# Antibody variants against a Cytophagales response regulator

The target was a response regulator from Cytophagales containing CheY-like receiver, AAA-type ATPase and DNA-binding domains.

Target sequence, possibly a single domain: MNSFHSIILVDDDPINNLINRRLITRLNISPIVEEFLEAEKAIEKLRRLDKSLNTLIFLDINMPVMNGWDFLNHYILEFSERNDKIVVLSSSIDFQDRQRASEYKCVFGFIEKPLTPEKIKSIL

Starting antibody Fv, numbered sequentially along each chain: VH: QVQLVQSGAEVKKPGASVKVSCKASGYTIRRHAMNWMRQAPGQGLEWMGWIYKLADETKYADKFQGRVTFTLDTSISTAYMELSRLRSDDTAVYYCARTGASVGGLDYWGQGTLVTVSS VL: DVVMTQSPLSLPVTLGQPASISCRSSQSLLDSDGNNYLHWYLQKPGQSPQLLIYKGSNRFSGVPDRFSGSGSGTDFTLKISRVEAEDVGVYYCMQNLGDTSTFGQGTKLEIK

Here is the predicted structure of the unmutated complex.
Amino acid sequence: MNSFHSIILVDDDPINNLINRRLITRLNISPIVEEFLEAEKAIEKLRRLDKSLNTLIFLDINMPVMNGWDFLNHYILEFSERNDKIVVLSSSIDFQDRQRASEYKCVFGFIEKPLTPEKIKSIL
Amino acid sequence: QVQLVQSGAEVKKPGASVKVSCKASGYTIRRHAMNWMRQAPGQGLEWMGWIYKLADETKYADKFQGRVTFTLDTSISTAYMELSRLRSDDTAVYYCARTGASVGGLDYWGQGTLVTVSS
Amino acid sequence: DVVMTQSPLSLPVTLGQPASISCRSSQSLLDSDGNNYLHWYLQKPGQSPQLLIYKGSNRFSGVPDRFSGSGSGTDFTLKISRVEAEDVGVYYCMQNLGDTSTFGQGTKLEIK
């Protein structure tokens, strides 16, 4: 079936979340898909979620107030005991963003937008 | 301690292919781009491209597009460079080197592999 | 395609004297993150290249403080305040701002 308790989508654009939810649902990776428009709300969810329940997080880098890099910095500090996998989403082709993402052990993959079934399968 | 250990020297005839290995230790190979360079005798360094499994991407320098293939076997932490249709001017020392995450430059290099192409 | 031009290509230096190597890029190497994606390497005789300076001005681990990098955008300089015998070799600048990389031609430093 799938290897994750839930899928978390973090993107400040609700249309991106809708499109990506539909794509991810068709891949049948998890029965639970949650969307967050703000990085801080996703952090609040992780605080409530049992540490033994792992998630796959699709994280948009470009968000207002708390961007994806801020989320990753926070994740490392607060959630070191969790075993989530984070896939960074970016519209940038700047190779330096890819290298920056590798600094975070929780980052499992980096995908250039748009998200596609092929891109998700190649990372997973 | 990060270390990159390359396969031994090779002698090839024109028209053949060569596959050079680069075994990584001290870090997780998929998390850093692995670059390939070459240096002909008495010449400067020439970048050939990189493979980067974290983003599942490969980039080849235009000069080598169509003749070079990079692969990576994460289960044995080894990168490979294969150059086909060899010519005498492909005689060079071939290097692997990783891109440092926060450093951004090529922070660790293999020892080099001499490939000699002669009839 | 980014062209990297080094000068001089040959640099004879007296032991204990300063040395300076210039690297010019055909395009700005300054990224929106505030870093210049320009790096300096030394290849000693018979060895692999080794990283000296990264992102324009940062010394890599273990590099003596007599080495310094400066510059921004298109013009960069590597300086050695007092050349020692172990500094002999070929110095390369390299850019990797985008998804491609380019080396300069190299500067051969010799003790005269």

All structures and binding effects described here were computed, not measured in a laboratory.

## 1. Light-chain D99T

The light-chain swap D99T was predicted to diminish binding relative to the starting design. The aspartate had only grazed target F95, and the threonine variant could not be placed reliably on the target. So slight a contact did not explain the loss.

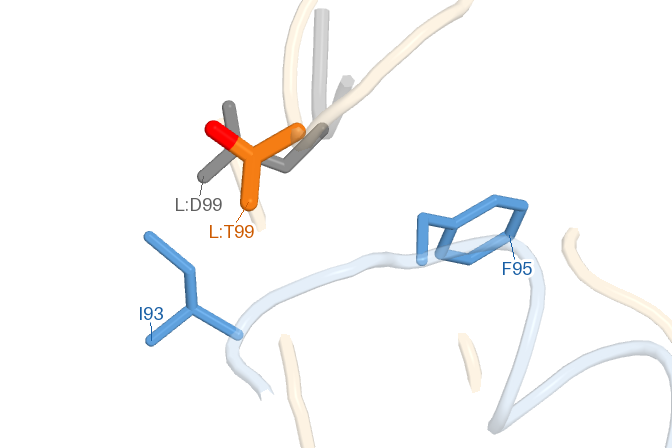
Light-chain D99T near target I93 and F95, with the old side chain in gray, the new one in orange and target residues in blue. Dashes in these pictures mark polar contacts in a single prediction; the text counts only contacts that most of the models share.

## 2. Heavy-chain Y52Q/D56L

With heavy-chain Y52Q/D56L, predicted binding was reduced. The tyrosine had rested against target R98 and hydrogen-bonded to its backbone, while the aspartate had hydrogen-bonded to target S122. Glutamine lacks an aromatic ring and a leucine side chain cannot form hydrogen bonds, so either swap could have contributed. No dependable structure emerged.

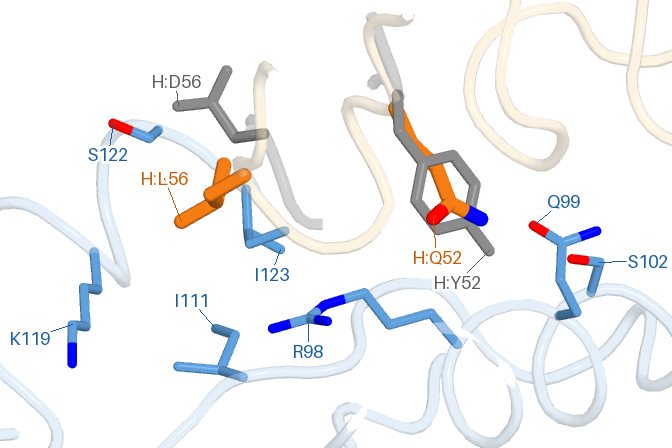
Heavy-chain Y52Q/D56L, with target residues including R98, Q99, S102 and S122.

## 3. Heavy-chain G100P

The predicted effect of heavy-chain G100P was negative. This CDR-H3 glycine had made only marginal contact with target Q99, and the variant's binding geometry was uncertain. Proline restricts the backbone and removes its amide hydrogen, which may have disfavored the loop's bound shape.

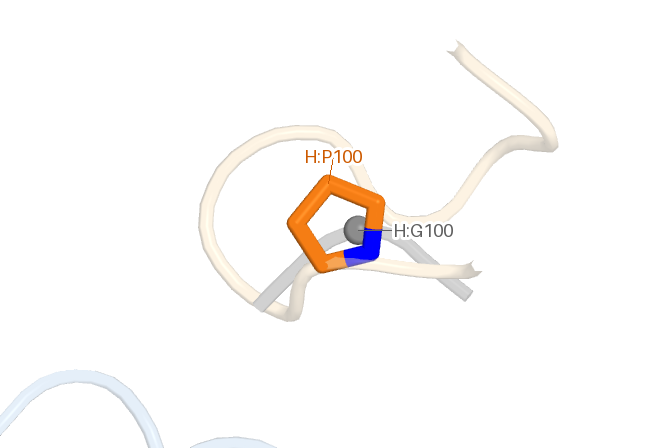
Heavy-chain G100P, with no target residue near enough to be drawn.

## 4. Light-chain Y37N

Light-chain Y37N reduced predicted binding. The tyrosine, in CDR-L1, had packed against target Q96. The shorter asparagine probably could not supply the same surface, although there was no trustworthy model of the complex to confirm this.

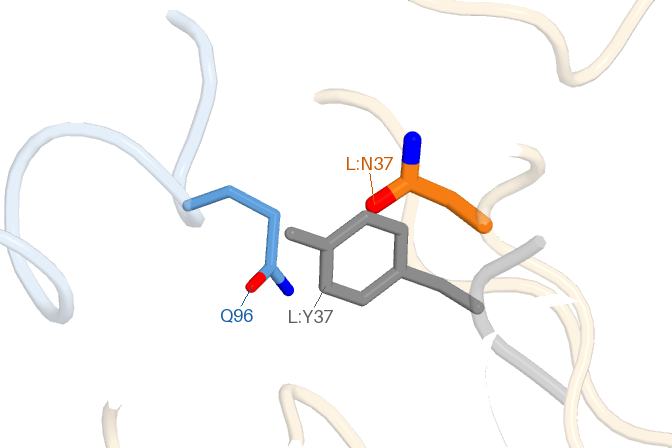
Light-chain Y37N beside target Q96.

## 5. Heavy-chain A55E

Heavy-chain A55E was predicted to diminish binding, leaving the starting design as the running best. The CDR-H2 alanine had sat against target R98 and F110, and no clear bound arrangement was found with glutamate. Despite the nearby positive charge, the site may have had too little room for a longer, charged side chain.

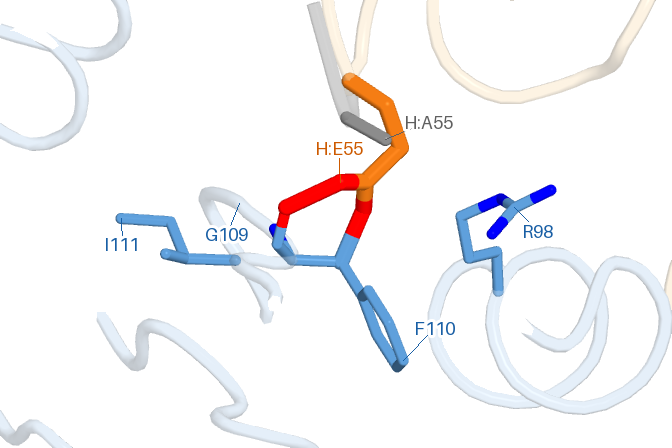
Heavy-chain A55E with target R98, G109, F110 and I111.

## 6. Heavy-chain L54F

Heavy-chain L54F was predicted to boost binding greatly, and this variant became the running best. The CDR-H2 leucine had packed against target S102, F108 and G109 and shared a backbone-to-backbone hydrogen bond with target F110. Phenylalanine kept all of these and added packing against target A101, V107 and F110. Its broad ring apparently filled the space between the target's helix and strand more completely.

Elsewhere, light-chain S32 gained a hydrogen bond to target D94, while heavy-chain R31, Y52 and A101 lost their packing against target K105, R98 and E103, respectively.

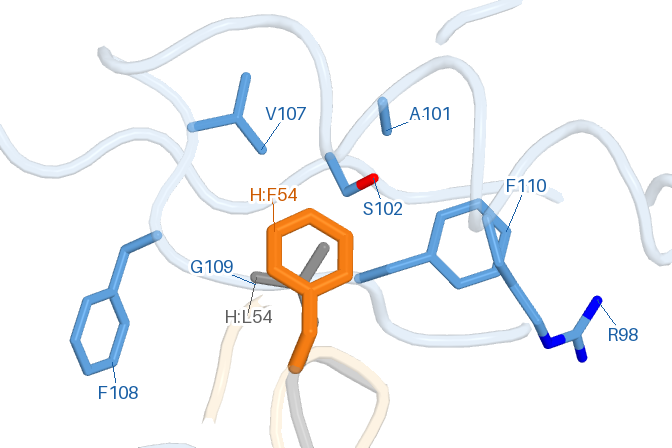
Heavy-chain L54F among target residues including A101, S102, V107, F108, G109 and F110.

## 7. Heavy-chain Y52G

Adding heavy-chain Y52G to the new running best sharply reduced predicted binding. The tyrosine had still been hydrogen-bonded to the backbone of target R98, whereas the glycine variant settled into no convincing position. Removing the side chain presumably cost that bond and may also have loosened CDR-H2.

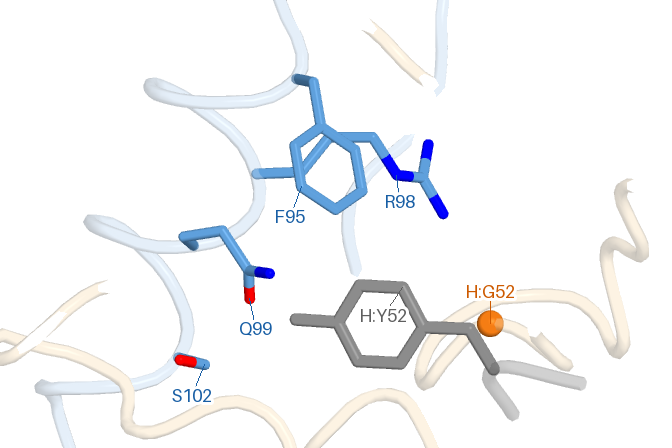
Heavy-chain Y52G with target F95, R98, Q99 and S102.

## 8. Heavy-chain R30I

Heavy-chain R30I had a strongly negative predicted effect. The CDR-H1 arginine had lain against target F108 and hydrogen-bonded to its backbone, but isoleucine made no lasting contact. It probably lacked both the reach and the hydrogen-bond donors that this site required. New heavy-chain packing against target F95 and R98 did not compensate, and light-chain contacts with target D94 and F95 were lost.

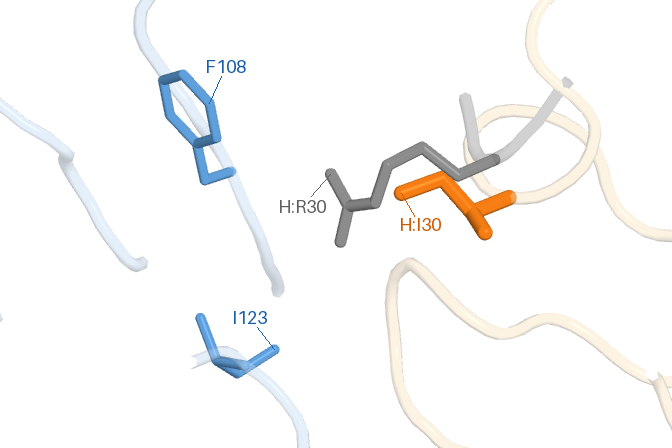
Heavy-chain R30I near target F108 and I123.

## 9. Light-chain D31G

Predicted binding was essentially unchanged by light-chain D31G, and the swap was not kept. The CDR-L1 aspartate had been close to target D94, another negative charge. Glycine removed that pairing but made no stable contact of its own. Light-chain S32 also lost its hydrogen bond to target D94, while heavy-chain Y52 gained packing against target F95, so gains and losses may have canceled.

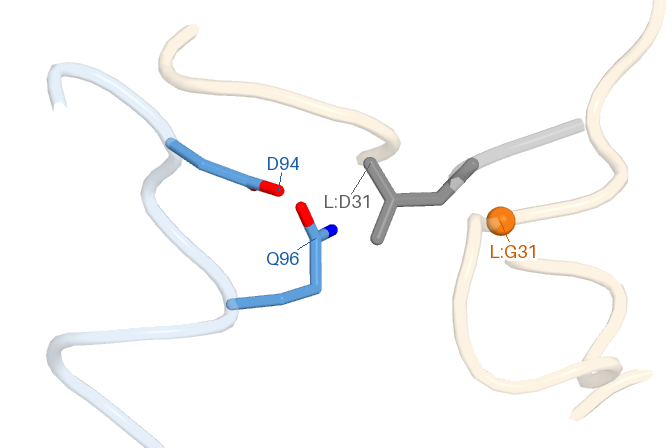
Light-chain D31G near target D94 and Q96.

## 10. Heavy-chain K53H/F54V

Together, heavy-chain K53H/F54V were predicted to diminish binding severely. The lysine had hydrogen-bonded to the backbone of target S122, and the phenylalanine had covered target A101, S102 and V107 through F110. The variant could not be modeled on the target with confidence. Valine probably underfilled the site and histidine may have fallen short of the lysine's reach, but neither swap was tested alone.

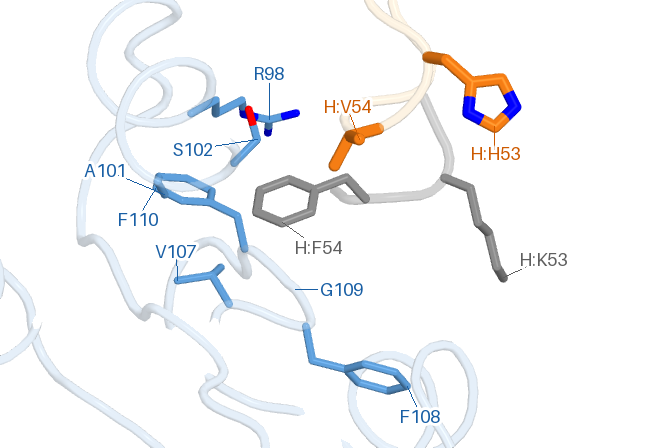
Heavy-chain K53H/F54V, with target residues including A101, S102, F108 and F110.

## 11. Heavy-chain R30N

With heavy-chain R30N, predicted binding was greatly reduced. Asparagine kept neither the packing nor the backbone hydrogen bond with target F108, and contacts around target D94, F95 and Q96 shifted. Since a polar and a hydrophobic replacement both fared poorly, the position appeared to need arginine's length as well as its ability to donate hydrogen bonds.

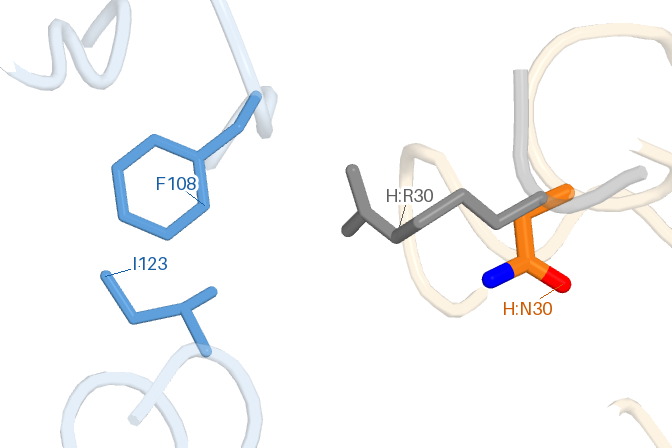
Heavy-chain R30N near target F108 and I123.

## 12. Heavy-chain D56G

Heavy-chain D56G improved predicted binding and was carried forward alongside heavy-chain L54F. The aspartate had hydrogen-bonded to target S122, and glycine maintained a bond to that residue through its own backbone. In addition, heavy-chain R30 and K53 gained hydrogen bonds to the backbones of target I123 and L124, respectively. The small, flexible glycine may have let these loops settle closer to the end of the target chain.

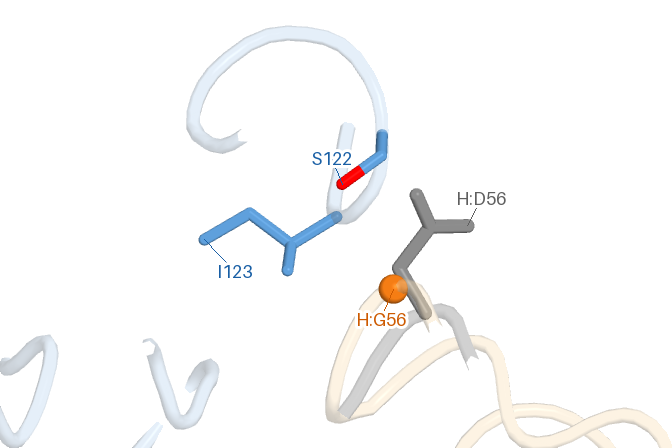
Heavy-chain D56G beside target S122 and I123.

## 13. Heavy-chain W50L/light-chain G98L

The predicted effect of heavy-chain W50L/light-chain G98L was strongly negative. The tryptophan had packed against target F95, and the glycine had lightly brushed target F95 and Q96. Neither leucine held a persistent contact. Some packing appeared elsewhere, but heavy-chain K53 lost its bond to target L124 and heavy-chain E57 no longer packed against target R98. Loss of the aromatic pairing was a plausible cause, though the two swaps could not be separated.

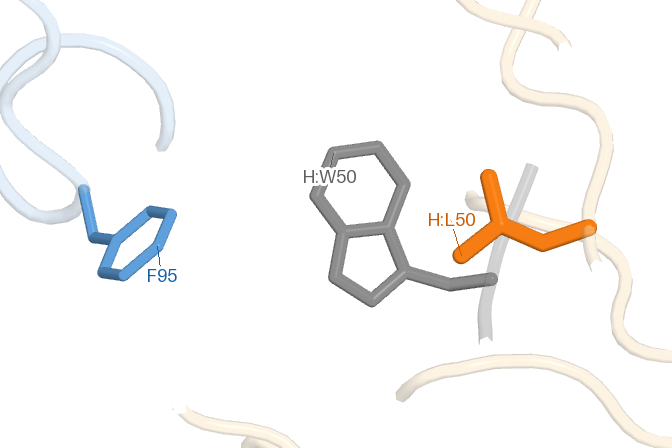
Heavy-chain W50L, one of the variant's two swaps, beside target F95.

## 14. Light-chain Y37M

Light-chain Y37M was predicted to diminish binding greatly. Methionine failed to maintain the tyrosine's packing against target Q96, and new hydrogen bonds to that residue from light-chain S32 and D33 did not make up the difference. Together with the asparagine variant, this suggested that a flat, rigid ring suited the position better than a short polar or flexible hydrophobic side chain.

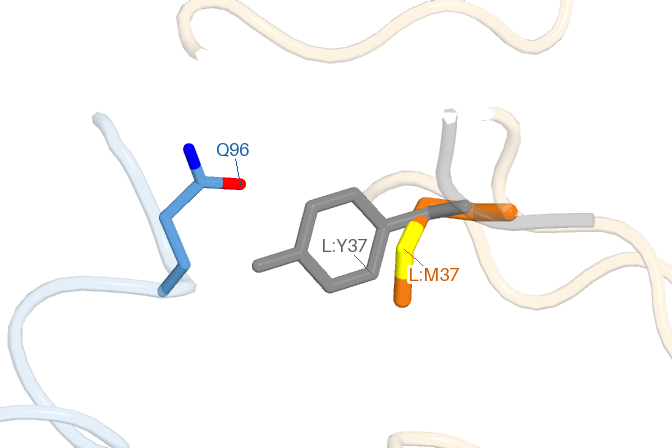
Light-chain Y37M beside target Q96.

## 15. Light-chain D31Y/S32T

Light-chain D31Y/S32T was predicted to boost binding, and both swaps joined the running best. Tyrosine replaced the like-charge pairing with a hydrogen bond to target D94 and packed against target D94 and Q96. Threonine gave up the serine's bond to target D94. Heavy-chain Y52 and G100 gained hydrogen bonds to target Q99, and target F95 exchanged its contact with light-chain D99 for one with heavy-chain Y52.

Removing the charge with glycine had not helped, so the tyrosine's new contacts offered a plausible explanation, but its contribution was not isolated from the threonine's.

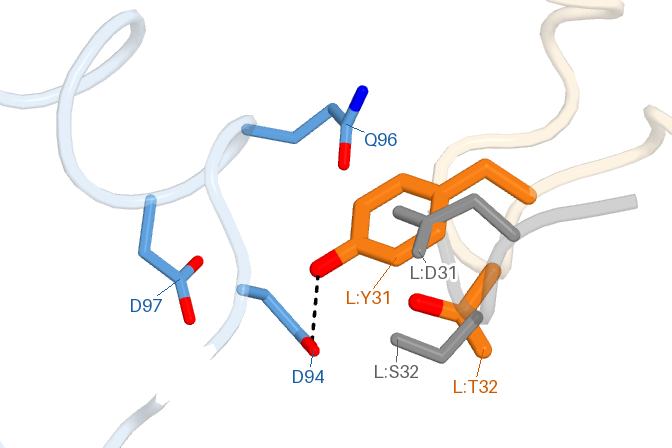
Light-chain D31Y/S32T with target D94, Q96 and D97.

## The final design and what the target favors

The best design overall combined heavy-chain L54F/D56G with light-chain D31Y/S32T. Its predicted binding was greatly improved over the start, and its interface was modeled with confidence.

Final sequence: VH: QVQLVQSGAEVKKPGASVKVSCKASGYTIRRHAMNWMRQAPGQGLEWMGWIYKFAGETKYADKFQGRVTFTLDTSISTAYMELSRLRSDDTAVYYCARTGASVGGLDYWGQGTLVTVSS VL: DVVMTQSPLSLPVTLGQPASISCRSSQSLLYTDGNNYLHWYLQKPGQSPQLLIYKGSNRFSGVPDRFSGSGSGTDFTLKISRVEAEDVGVYYCMQNLGDTSTFGQGTKLEIK

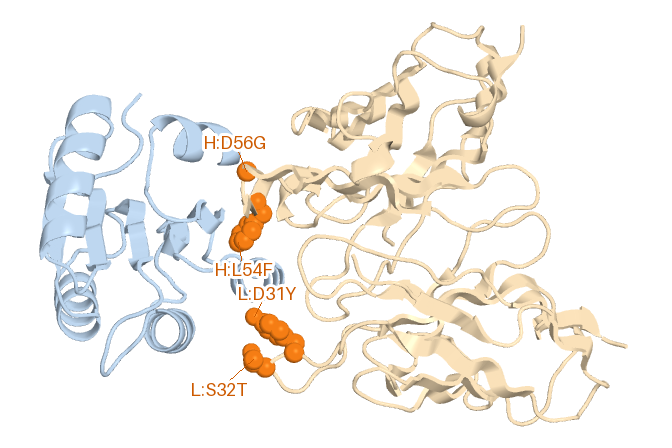
The final complex, with the target in pale blue, the antibody in pale orange and side chains that differ from the start as orange spheres.

The predictions favored a large aromatic side chain at heavy-chain 54, between the target helix bearing A101 and S102 and the stretch from target V107 to F110. Other aromatic residues covered the patch from target D94 to Q99: heavy-chain W50 and Y52, and light-chain Y31 and Y37. Single swaps supported the rings at heavy-chain 52 and 54 and light-chain 37, while the others rested on contacts and paired swaps.

Long, basic side chains suited the target's exposed backbone. The clearest case was heavy-chain R30, which reached target F108 and I123. Heavy-chain R31 and K53 made similar modeled bonds, but the former was never varied and the latter never alone. Small residues were favored at heavy-chain 55, 56 and 100.

The predictions argued against shrinking or replacing the aromatic rings, shortening heavy-chain R30, and placing glutamate at heavy-chain 55, proline at heavy-chain 100 or threonine at light-chain 99. Near target D94, merely removing a like charge brought no predicted gain, and the favored variant also supplied new contacts.